User: The target is the phosphocarrier protein HPr from Oscillospiraceae, and the binder is a 93-residue minibinder. Each variant is judged against the running best, meaning the best design so far, which at first is the starting design.

Target sequence: MFTAQITVPNETGLHARPASALVRLCKQYQSSIHIRHGELDIDAKSIVRLLACGLSQHARIELVVEGEDEAEAGSAVAEFIRSLTD

Starting binder sequence: SLVEEIDRVAREIRRLPREEREARMRRFARLLARVEDEEDIRRLMRREGRILHEQVLGGPEEEFEAFEEDVAAILERGDYEALRRFLRNLVAQ

Modelled complex:
Amino acid sequence: MFTAQITVPNETGLHARPASALVRLCKQYQSSIHIRHGELDIDAKSIVRLLACGLSQHARIELVVEGEDEAEAGSAVAEFIRSLTD
Amino acid sequence: SLVEEIDRVAREIRRLPREEREARMRRFARLLARVEDEEDIRRLMRREGRILHEQVLGGPEEEFEAFEEDVAAILERGDYEALRRFLRNLVAQ
Repeated sequence: MFTAQITVPNETGLHARPASALVRLCKQYQSSIHIRHGELDIDAKSIVRLLACGLSQHARIELVVEGEDEAEAGSAVAEFIRSLTD
Repeated sequence: SLVEEIDRVAREIRRLPREEREARMRRFARLLARVEDEEDIRRLMRREGRILHEQVLGGPEEEFEAFEEDVAAILERGDYEALRRFLRNLVAQ
């Protein structure tokens, strides 16, 4: 199981375009990919659920990845989020 | 009405060449972010979901069915607040 603590860095956060790109990235992997934020546990392969969460700048999330490609998926997703710019 | 305005903007997007759609897509997203009524949300997701997925979210055409399934699951359990938040987050903060 891969886990990482991430703070959303960019001013506009995971709004429609970067959220859509993140979902497409997540769908390249076999692993289950979940984002936990507060009491919410979100399937990161669902654009609707991801945007319903409202991940703004400074949001502290836990990335949880589990599967045969969890290390590769976890690293790629964490890097994507940490590298967000406006 | 808000729904009629949204539908009108959607028709404009369907008629315009791809390179001329950006201002209309931004207006479409801003209007969607204002929708609060449950029946309006249901109606708009059914009628305008493809433009929302493909143009506003930039999603691939082949993933539209999965998008619809997620929306349908949320609607089936009656979680309109989730869809309202989704629509609001189509625009930056």

How does the starting design sit?

Expert: HPr is a small bacterial protein that passes phosphate along during sugar uptake, using His15. In the model, the binder lays its third, fourth and fifth helices, and the loop after the third, against target helices and the loops beside them. Binder Leu57 rests on target Ile47, and its backbone hydrogen-bonds to target Ser20. Binder Glu63 forms a salt bridge with target Lys27. Phe67, Asp70, Val71 and Phe86 of the binder all touch target Val48, and Asp70 also hydrogen-bonds to target Ser46. On the fifth helix, the side chains of Arg85 and Asn89 hydrogen-bond to the backbone of target Ala52 and Leu51, while Ala92 sits against target Thr12. All of this, the structures and the binding effects alike, is computed rather than measured, and may turn out to be wrong.

User: Could you say whether Arg77Leu on the fourth helix, together with Ala82Gly on the fifth, is a favourable change for binding the target?

Expert: No, it is predicted to be strongly unfavourable, so the starting design stays the running best. Arg77 sits near target Arg49, which has the same charge, and Leu77 removes that clash but makes no lasting contact of its own. Residue 82 only grazes target Ala52 before and after. Elsewhere, Leu57 loses its backbone hydrogen bond to target Ser20, and Ala92 loses target Thr12. Glycine tends to loosen helices, which may contribute, but the pair can't be separated.

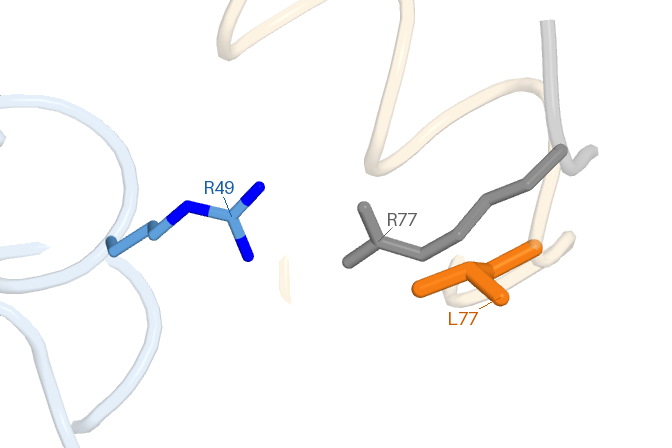
Arg77Leu near target Arg49, with the old side chain in gray, the new one in orange and the target residue in blue. Only one of the repeated predictions is pictured each time, with dashes for its possible hydrogen bonds; the text counts only contacts that most of the models share.

User: True or false: Val71Gly, on the fourth helix, makes the binder a weaker binder of the target.

Expert: True, it is predicted to become much weaker, and the substitution is dropped. Val71 rests its nonpolar side chain on target Val48. Glycine has no side chain to offer, so only a graze remains, and Ala92 again loses target Thr12. This is a single substitution, so the predicted loss belongs to it, probably through the missing nonpolar contact.

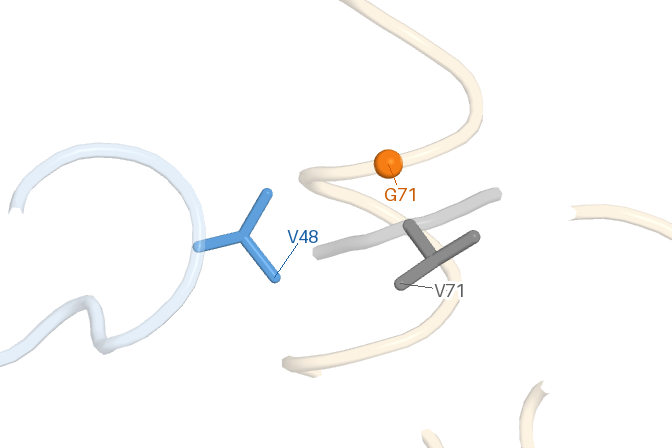
Val71Gly beside target Val48.

User: What happens to binding if we go with Ala66Ile on the fourth helix and Phe86His on the fifth?

Expert: It gets much weaker, by prediction, and the running best is unchanged. Ala66 has no lasting target contact, whereas Phe86 covers target Val48, Leu51 and Ala52. The model finds no placement it trusts for this variant, so the new contacts can't be read. Histidine is more polar than phenylalanine, which may suit this nonpolar patch poorly, but Ala66Ile could share the blame.

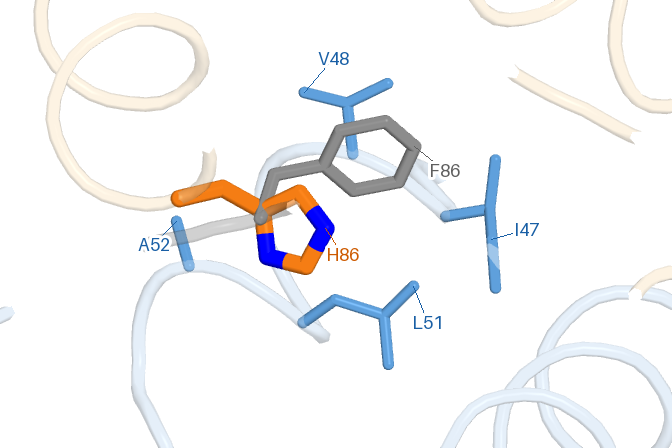
Phe86His with target Ile47, Val48, Leu51 and Ala52.

User: What is the expected affinity change for the variant with Pro60Ile, in the loop after the third helix, and Phe86Met?

Expert: A large decrease, so neither substitution is kept. Ile60 just brushes target Arg24, where Pro60 touches nothing steadily. Met86 still reaches target Val48, Leu51 and Ala52, the same three residues as Phe86. The loop shifts its contacts: Val56 now meets target Ile47 and bonds through its backbone to Ser20, while Leu57's backbone bond moves from Ser20 to Arg24. Ala92 loses Thr12. These contacts don't account for so large a predicted drop, though methionine's lack of an aromatic ring may matter.

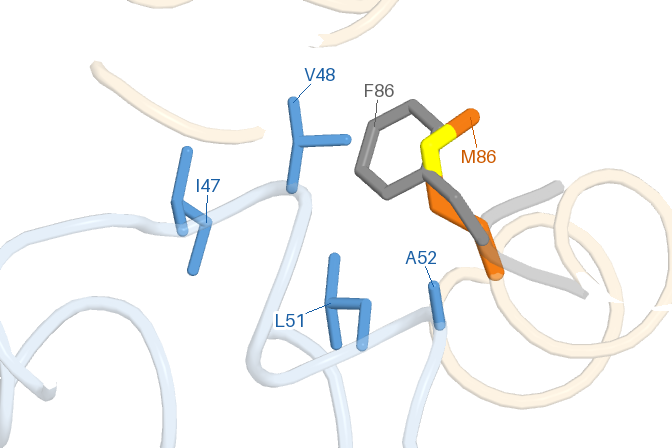
Phe86Met with target Ile47, Val48, Leu51 and Ala52.

User: True or false: the variant with Asp70Trp on the fourth helix and Leu90Tyr on the fifth binds the target less tightly than the running best does.

Expert: True, it is predicted to bind far less tightly, and the starting design still leads. Asp70 hydrogen-bonds to target Ser46 and touches target Val48, while Leu90 only skims target Ala16 and Leu51. No reliable placement emerges for either new side chain. Tryptophan is much larger than aspartate and carries no charge, so it is probably a poor stand-in beside Ser46, but the variant doesn't isolate it from Leu90Tyr.

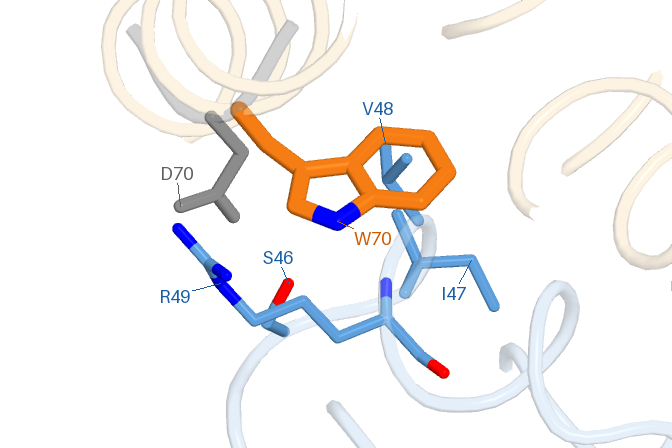
Asp70Trp, with the variant laid onto the earlier design's pose, near target Ser46, Ile47, Val48 and Arg49.

User: Does combining Leu57Ser, at the end of the third helix, with Arg85Glu on the fifth make the binder–target association less stable?

Expert: Yes, the association is predicted to become much less stable, and both substitutions are discarded. Leu57 rests on target Ile47 and bonds through its backbone to target Ser20. Arg85 lies against target Ala52 and hydrogen-bonds to its backbone. The model can't place the variant with confidence. Serine is small and polar where leucine is nonpolar, and glutamate reverses arginine's charge; either could plausibly hurt, and nothing here tells them apart.

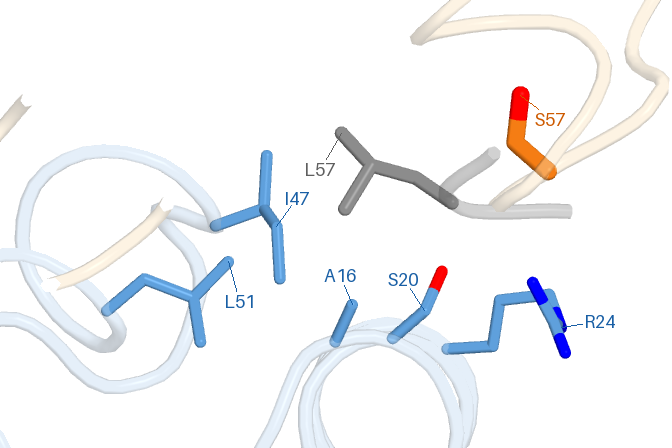
Leu57Ser, with the variant laid onto the earlier design's pose, near target Ala16, Ser20, Arg24, Ile47 and Leu51.

User: Could you say whether Phe86Tyr, alone this time, is a favourable change for binding the target?

Expert: No, it is predicted to be highly unfavourable, and Phe86 stays. Tyrosine keeps the aromatic ring and adds one hydroxyl group, yet the model no longer settles on a dependable pose. With no partner substitution, the predicted loss is tyrosine's own. The likely reason is that a polar group is unwelcome among target Val48, Leu51 and Ala52.

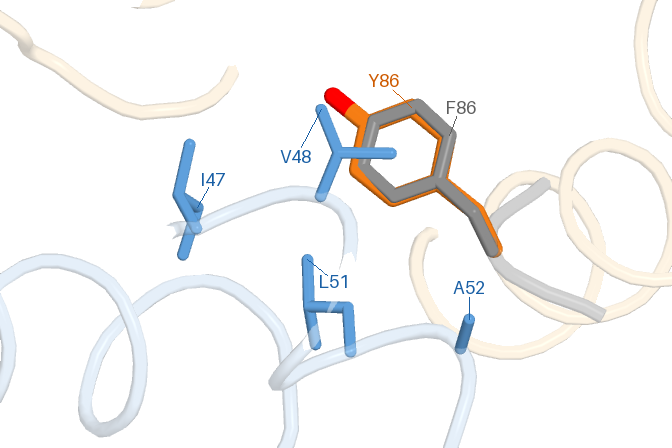
Phe86Tyr with target Ile47, Val48, Leu51 and Ala52.

User: True or false: Glu63Val on the fourth helix, paired with Ala82Glu on the fifth, makes the binder a weaker binder of the target.

Expert: True, it is predicted to become much weaker, so the running best stands. Glu63 pairs its negative charge with target Lys27; Val63 can't, and rests on target Arg24 instead. Glu82 now meets target Arg49. Asp70 gains contacts with Ser46 and the backbone of Ile47, but Arg85 loses its bond to the backbone of Ala52, Ala92 loses Thr12, and Asn89 trades its contact with Leu51 for a bond to Ala52's backbone. Losing the charge pair at Lys27 probably costs something, though Ala82Glu may too.

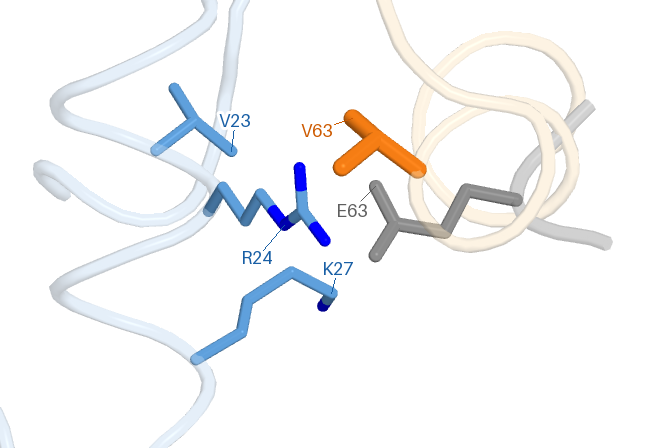
Glu63Val with target Val23, Arg24 and Lys27.

User: What happens to binding if we go with Gly59Leu, in the loop between the third and fourth helices?

Expert: It improves, by prediction, and the variant becomes the new running best. Gly59 has no lasting contact with the target. Leu59 reaches target Ser20, Arg24 and Ile47, at the cost of Ala92's contact with Thr12. As the only substitution, it earns the predicted gain itself, most likely by putting a nonpolar side chain where there was none.

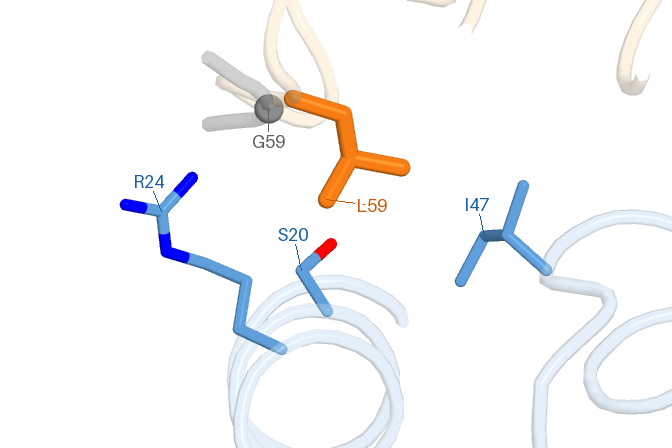
Gly59Leu with target Ser20, Arg24 and Ile47.

User: Building on Gly59Leu, what is the expected affinity change for the variant with Phe67Ile on the fourth helix and Ala82Ser on the fifth?

Expert: A large decrease, so the Gly59Leu design remains the running best. Phe67 spans target Ile47 and Val48, while Ile67 holds only Ile47. Ser82 grazes target Arg49 as well as Ala52, little different from alanine. Isoleucine is smaller than phenylalanine and has no ring, which may be why Val48 is lost, but Ala82Ser can't be ruled out as a contributor.

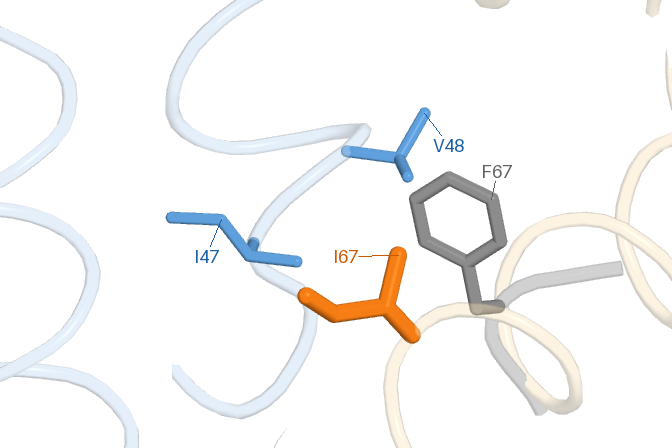
Phe67Ile with target Ile47 and Val48.

User: True or false: the variant with Leu52Ile on the third helix and Ala66Asp on the fourth binds the target less tightly than the running best does.

Expert: False; it is predicted to bind more tightly, and both substitutions join Gly59Leu in the new running best. Residue 52 has no lasting target contact as either leucine or isoleucine. Ala66 has none either, but Asp66 forms a salt bridge with target Lys27, and Ala92 regains Thr12. The new pairing of opposite charges is the likelier source of the gain, though Leu52Ile hasn't been tested apart from it.

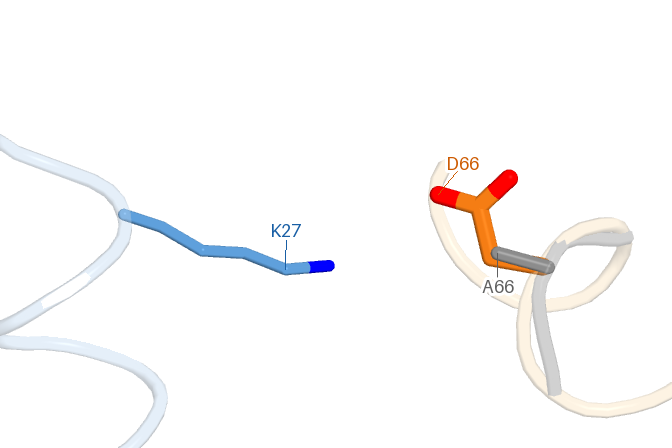
Ala66Asp with target Lys27.

User: Does adding Glu48Ala on the third helix and Val91Pro on the fifth make the binder–target association less stable?

Expert: No, the association is predicted to become more stable, and both are carried forward. Neither new side chain holds the target: residue 48 has no lasting contact before or after, and Val91's faint touch on target His15 disappears. What changes is the pose. Leu57 gives up Ile47 and its backbone bond to Ser20 and rests on target Leu51, while Leu59 leaves Arg24 and gains Ala16 and Arg17. The contacts don't show why these two substitutions would bring that about, or which one matters.

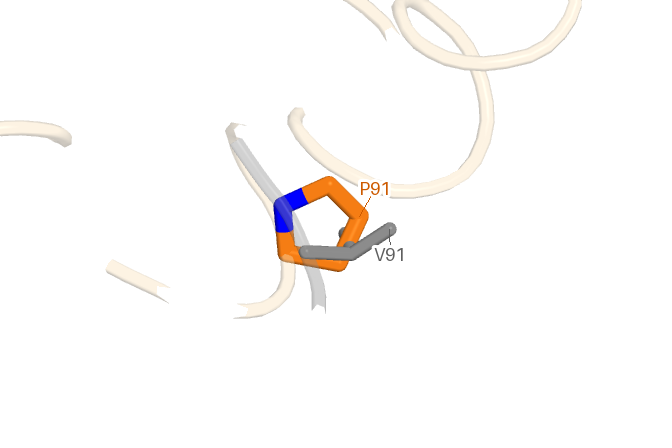
Val91Pro, with the old binder laid onto the new pose and no target residue close enough to be drawn.

User: In this shifted pose, could you say whether Glu63Tyr with Phe86Ile is a favourable change for binding the target?

Expert: No, it is predicted to be very unfavourable, and the running best is kept. Glu63 now forms a salt bridge with target Arg24 and a hydrogen bond to target Ser20. Tyr63 still touches both residues but makes neither bond. Ile86 keeps Val48, Leu51 and Ala52. Leu59 loses Ser20, and Asn89 loses its bond to the backbone of Leu51. Tyrosine has no negative charge to offer Arg24, a probable handicap, but Phe86Ile may also be at fault.

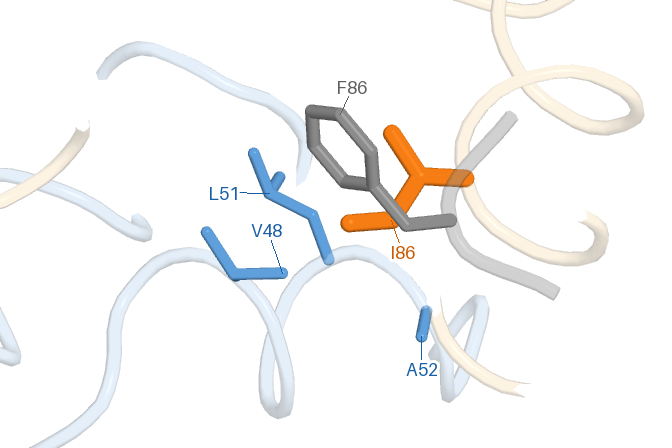
Phe86Ile with target Val48, Leu51 and Ala52.

User: True or false: Leu57Ile combined with Arg85Glu makes the binder a weaker binder of the target.

Expert: True, it is predicted to become weaker, by a clear but less drastic margin, and neither is adopted. Leu57 rests on target Ala16 and Leu51, and Ile57 merely skims them. Arg85 touches target Leu40 and Ala52, and Glu85 keeps only Ala52. Isoleucine is as nonpolar as leucine but shaped differently, which may explain the looser fit. The two effects can't be split.

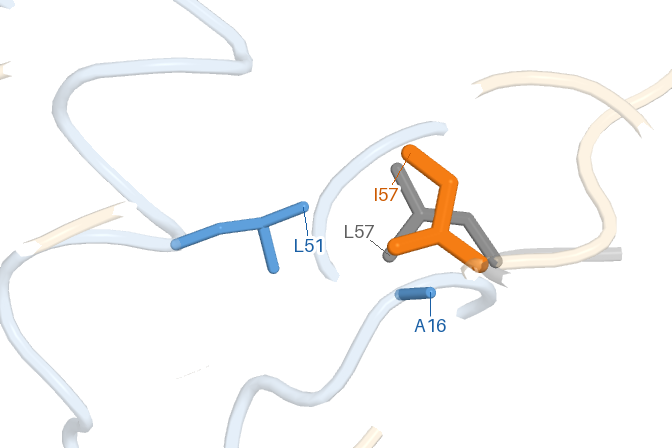
Leu57Ile with target Ala16 and Leu51.

User: What happens to binding if we go with Asp70Glu and Ile74Leu, both on the fourth helix?

Expert: It gets weaker, by prediction, again plainly rather than drastically, so both are left out. Asp70 hydrogen-bonds to target Ser46 and to the backbone of Ile47 and Val48, and Glu70 keeps all of those bonds. Ile74 touches target Val48 and Arg49, but Leu74 holds only Val48. Leu59 also loses Arg17, and Phe86 loses Ala52. Those lost nonpolar contacts may account for the drop, though which substitution causes them is unclear.

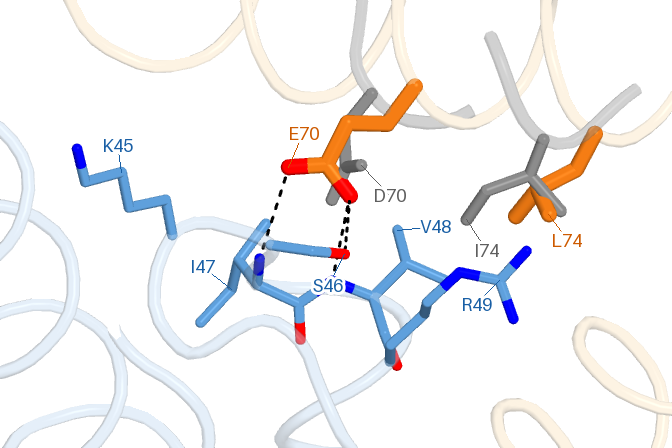
Asp70Glu and Ile74Leu with target Lys45, Ser46, Ile47, Val48 and Arg49.

User: What is the expected affinity change for the variant with Gly58Gln, in the loop, and Ile74Trp?

Expert: A large decrease, and the running best holds. Gly58 grazes target Arg17, and Gln58 grazes Arg24 instead. Trp74 keeps Val48 and Arg49 and adds Ala52, while Phe67 gains Ile47. Against that, Asp70 loses its bond to the backbone of Val48, binder Asp79 loses its salt bridge with target Arg49, and Leu59 loses Arg17. Tryptophan's bulk may push neighbours out of place, but Gly58Gln came with it.

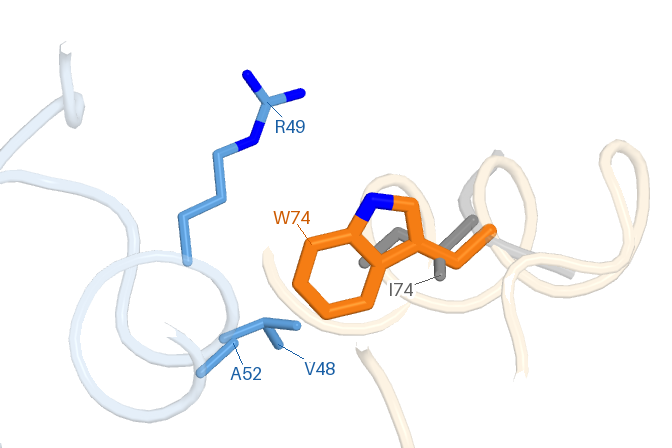
Ile74Trp, with the old binder laid onto the new pose, near target Val48, Arg49 and Ala52.

User: True or false: the Phe86Ile variant, with no other substitution, binds the target less tightly than the running best does.

Expert: True, it is predicted to bind far less tightly, and Phe86 is retained. Ile86 keeps target Leu51 and Ala52 but loses Val48. The pose shifts as well: Leu59 swaps Ala16 and Arg17 for Arg24 and Ile47, Leu57's backbone bonds to Ser20 again, and Glu63 loses its own bond to Ser20. Here the predicted loss is isoleucine's alone, probably because it is smaller than phenylalanine and lacks the ring.

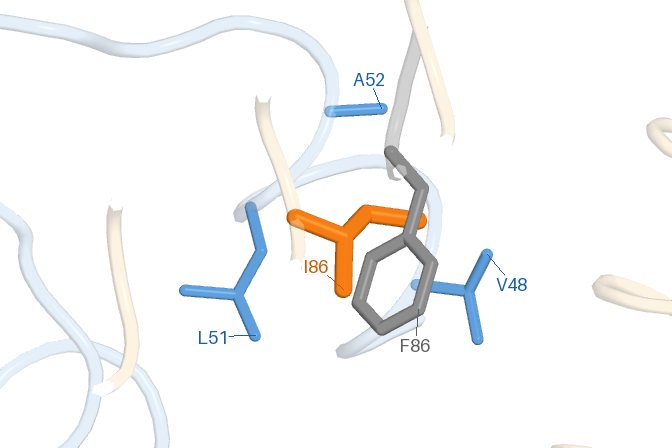
Phe86Ile, as a single substitution, with target Val48, Leu51 and Ala52.

User: Does Asp70Glu with Ile74Val make the binder–target association less stable?

Expert: Yes, the association is predicted to become much less stable, so both are rejected. Glu70 keeps its bonds to Ser46 and the backbone of Val48 but loses the one to Ile47's backbone. Val74 only skims Val48 and Arg49, where Ile74 sits firmly. Leu59 loses Ala16 and Arg17, and Glu63 its bond to Ser20. Valine is smaller than isoleucine, a likely reason for the thinner contact, though Asp70Glu may add to the loss.

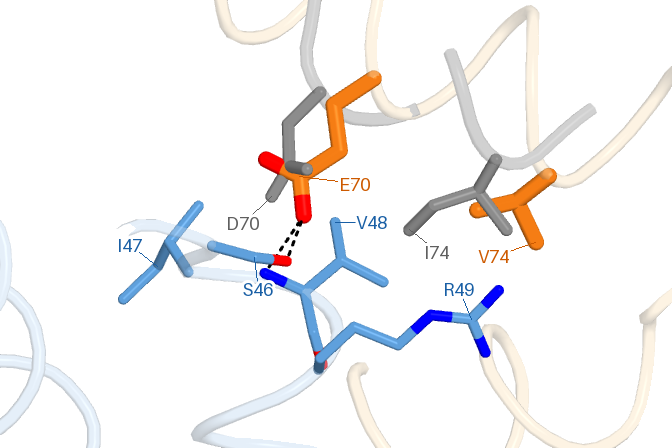
Asp70Glu and Ile74Val with target Ser46, Ile47, Val48 and Arg49.

User: Could you say whether Leu57Thr with Glu63Asp is a favourable change for binding the target?

Expert: No, it is predicted to be strongly unfavourable, and the running best doesn't change. Thr57 just grazes target Ala16 and Leu51, which Leu57 covers properly. Asp63 keeps the hydrogen bond to Ser20 and the salt bridge with Arg24, but no longer rests against Arg24. Leu59 loses Arg17 too. Threonine is smaller and more polar than leucine, and aspartate is shorter than glutamate, so both may contribute.

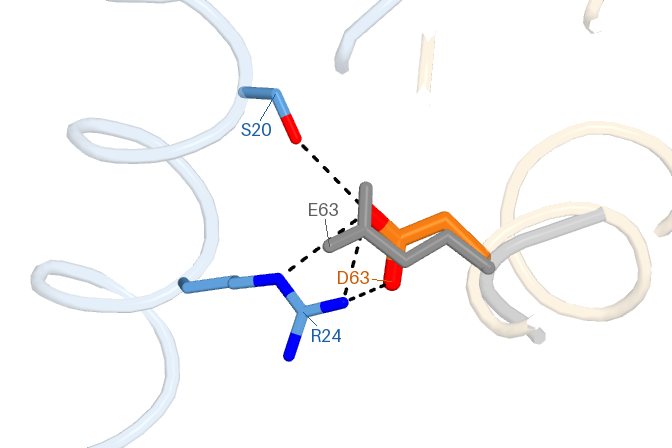
Glu63Asp with target Ser20 and Arg24.

User: Which design is the overall best, then?

Expert: It is the one carrying Gly59Leu, Leu52Ile, Ala66Asp, Glu48Ala and Val91Pro, and it is predicted to bind far better than the starting design.

Final binder sequence: SLVEEIDRVAREIRRLPREEREARMRRFARLLARVEDEEDIRRLMRRAGRIIHEQVLGLPEEEFEDFEEDVAAILERGDYEALRRFLRNLPAQ

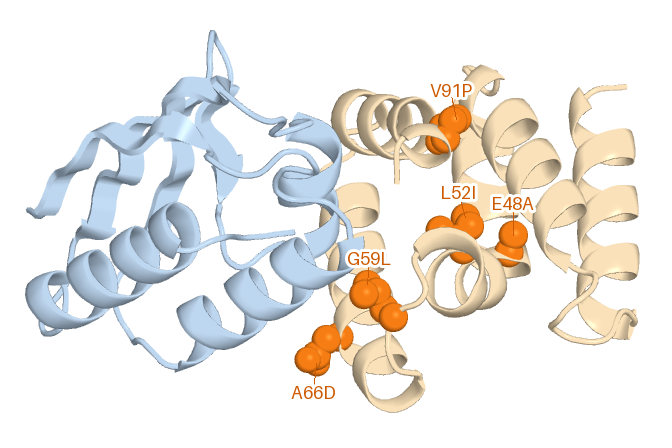
The whole final complex, with the target in pale blue, the binder in pale orange and the side chains that differ from the start as orange spheres.

User: What does this target want from a binder?

Expert: The predictions favor a nonpolar core with charges placed around it. Phenylalanine at binder position 86, over target Val48, Leu51 and Ala52, has the firmest support: tyrosine and isoleucine each fail alone, and histidine and methionine fail in company. A ring without a polar group seems to be what suits. Val71 also matters, since glycine there is costly by itself.

Leucine at 59 is the one gain pinned to a single substitution, so a nonpolar side chain reaching the target from that loop looks worthwhile. Leucine at 57, phenylalanine at 67 and isoleucine at 74 are favored too, less certainly, because every replacement came with a partner.

Around that core, the target's Arg24, Lys27 and Arg49 are positive, and the final model answers them with Glu63, Asp66 and Asp79. Asp70 serves the Ser46 to Val48 stretch through hydrogen bonds. Swapping it for glutamate keeps most of them, yet both variants that do so are predicted to be weaker, each with a change at 74 as well. Arg85 is best left alone, as both variants with glutamate there lose ground, again alongside changes at 57.

What to avoid, on these predictions, is trimming or adding polarity to the nonpolar contacts, and giving up negative charge at 63. Residue 82 also fares badly as glycine, serine or glutamate, always with a partner. The gain that came with Glu48Ala and Val91Pro is a reminder that a helpful change needn't touch the target, and that its reason may stay hidden.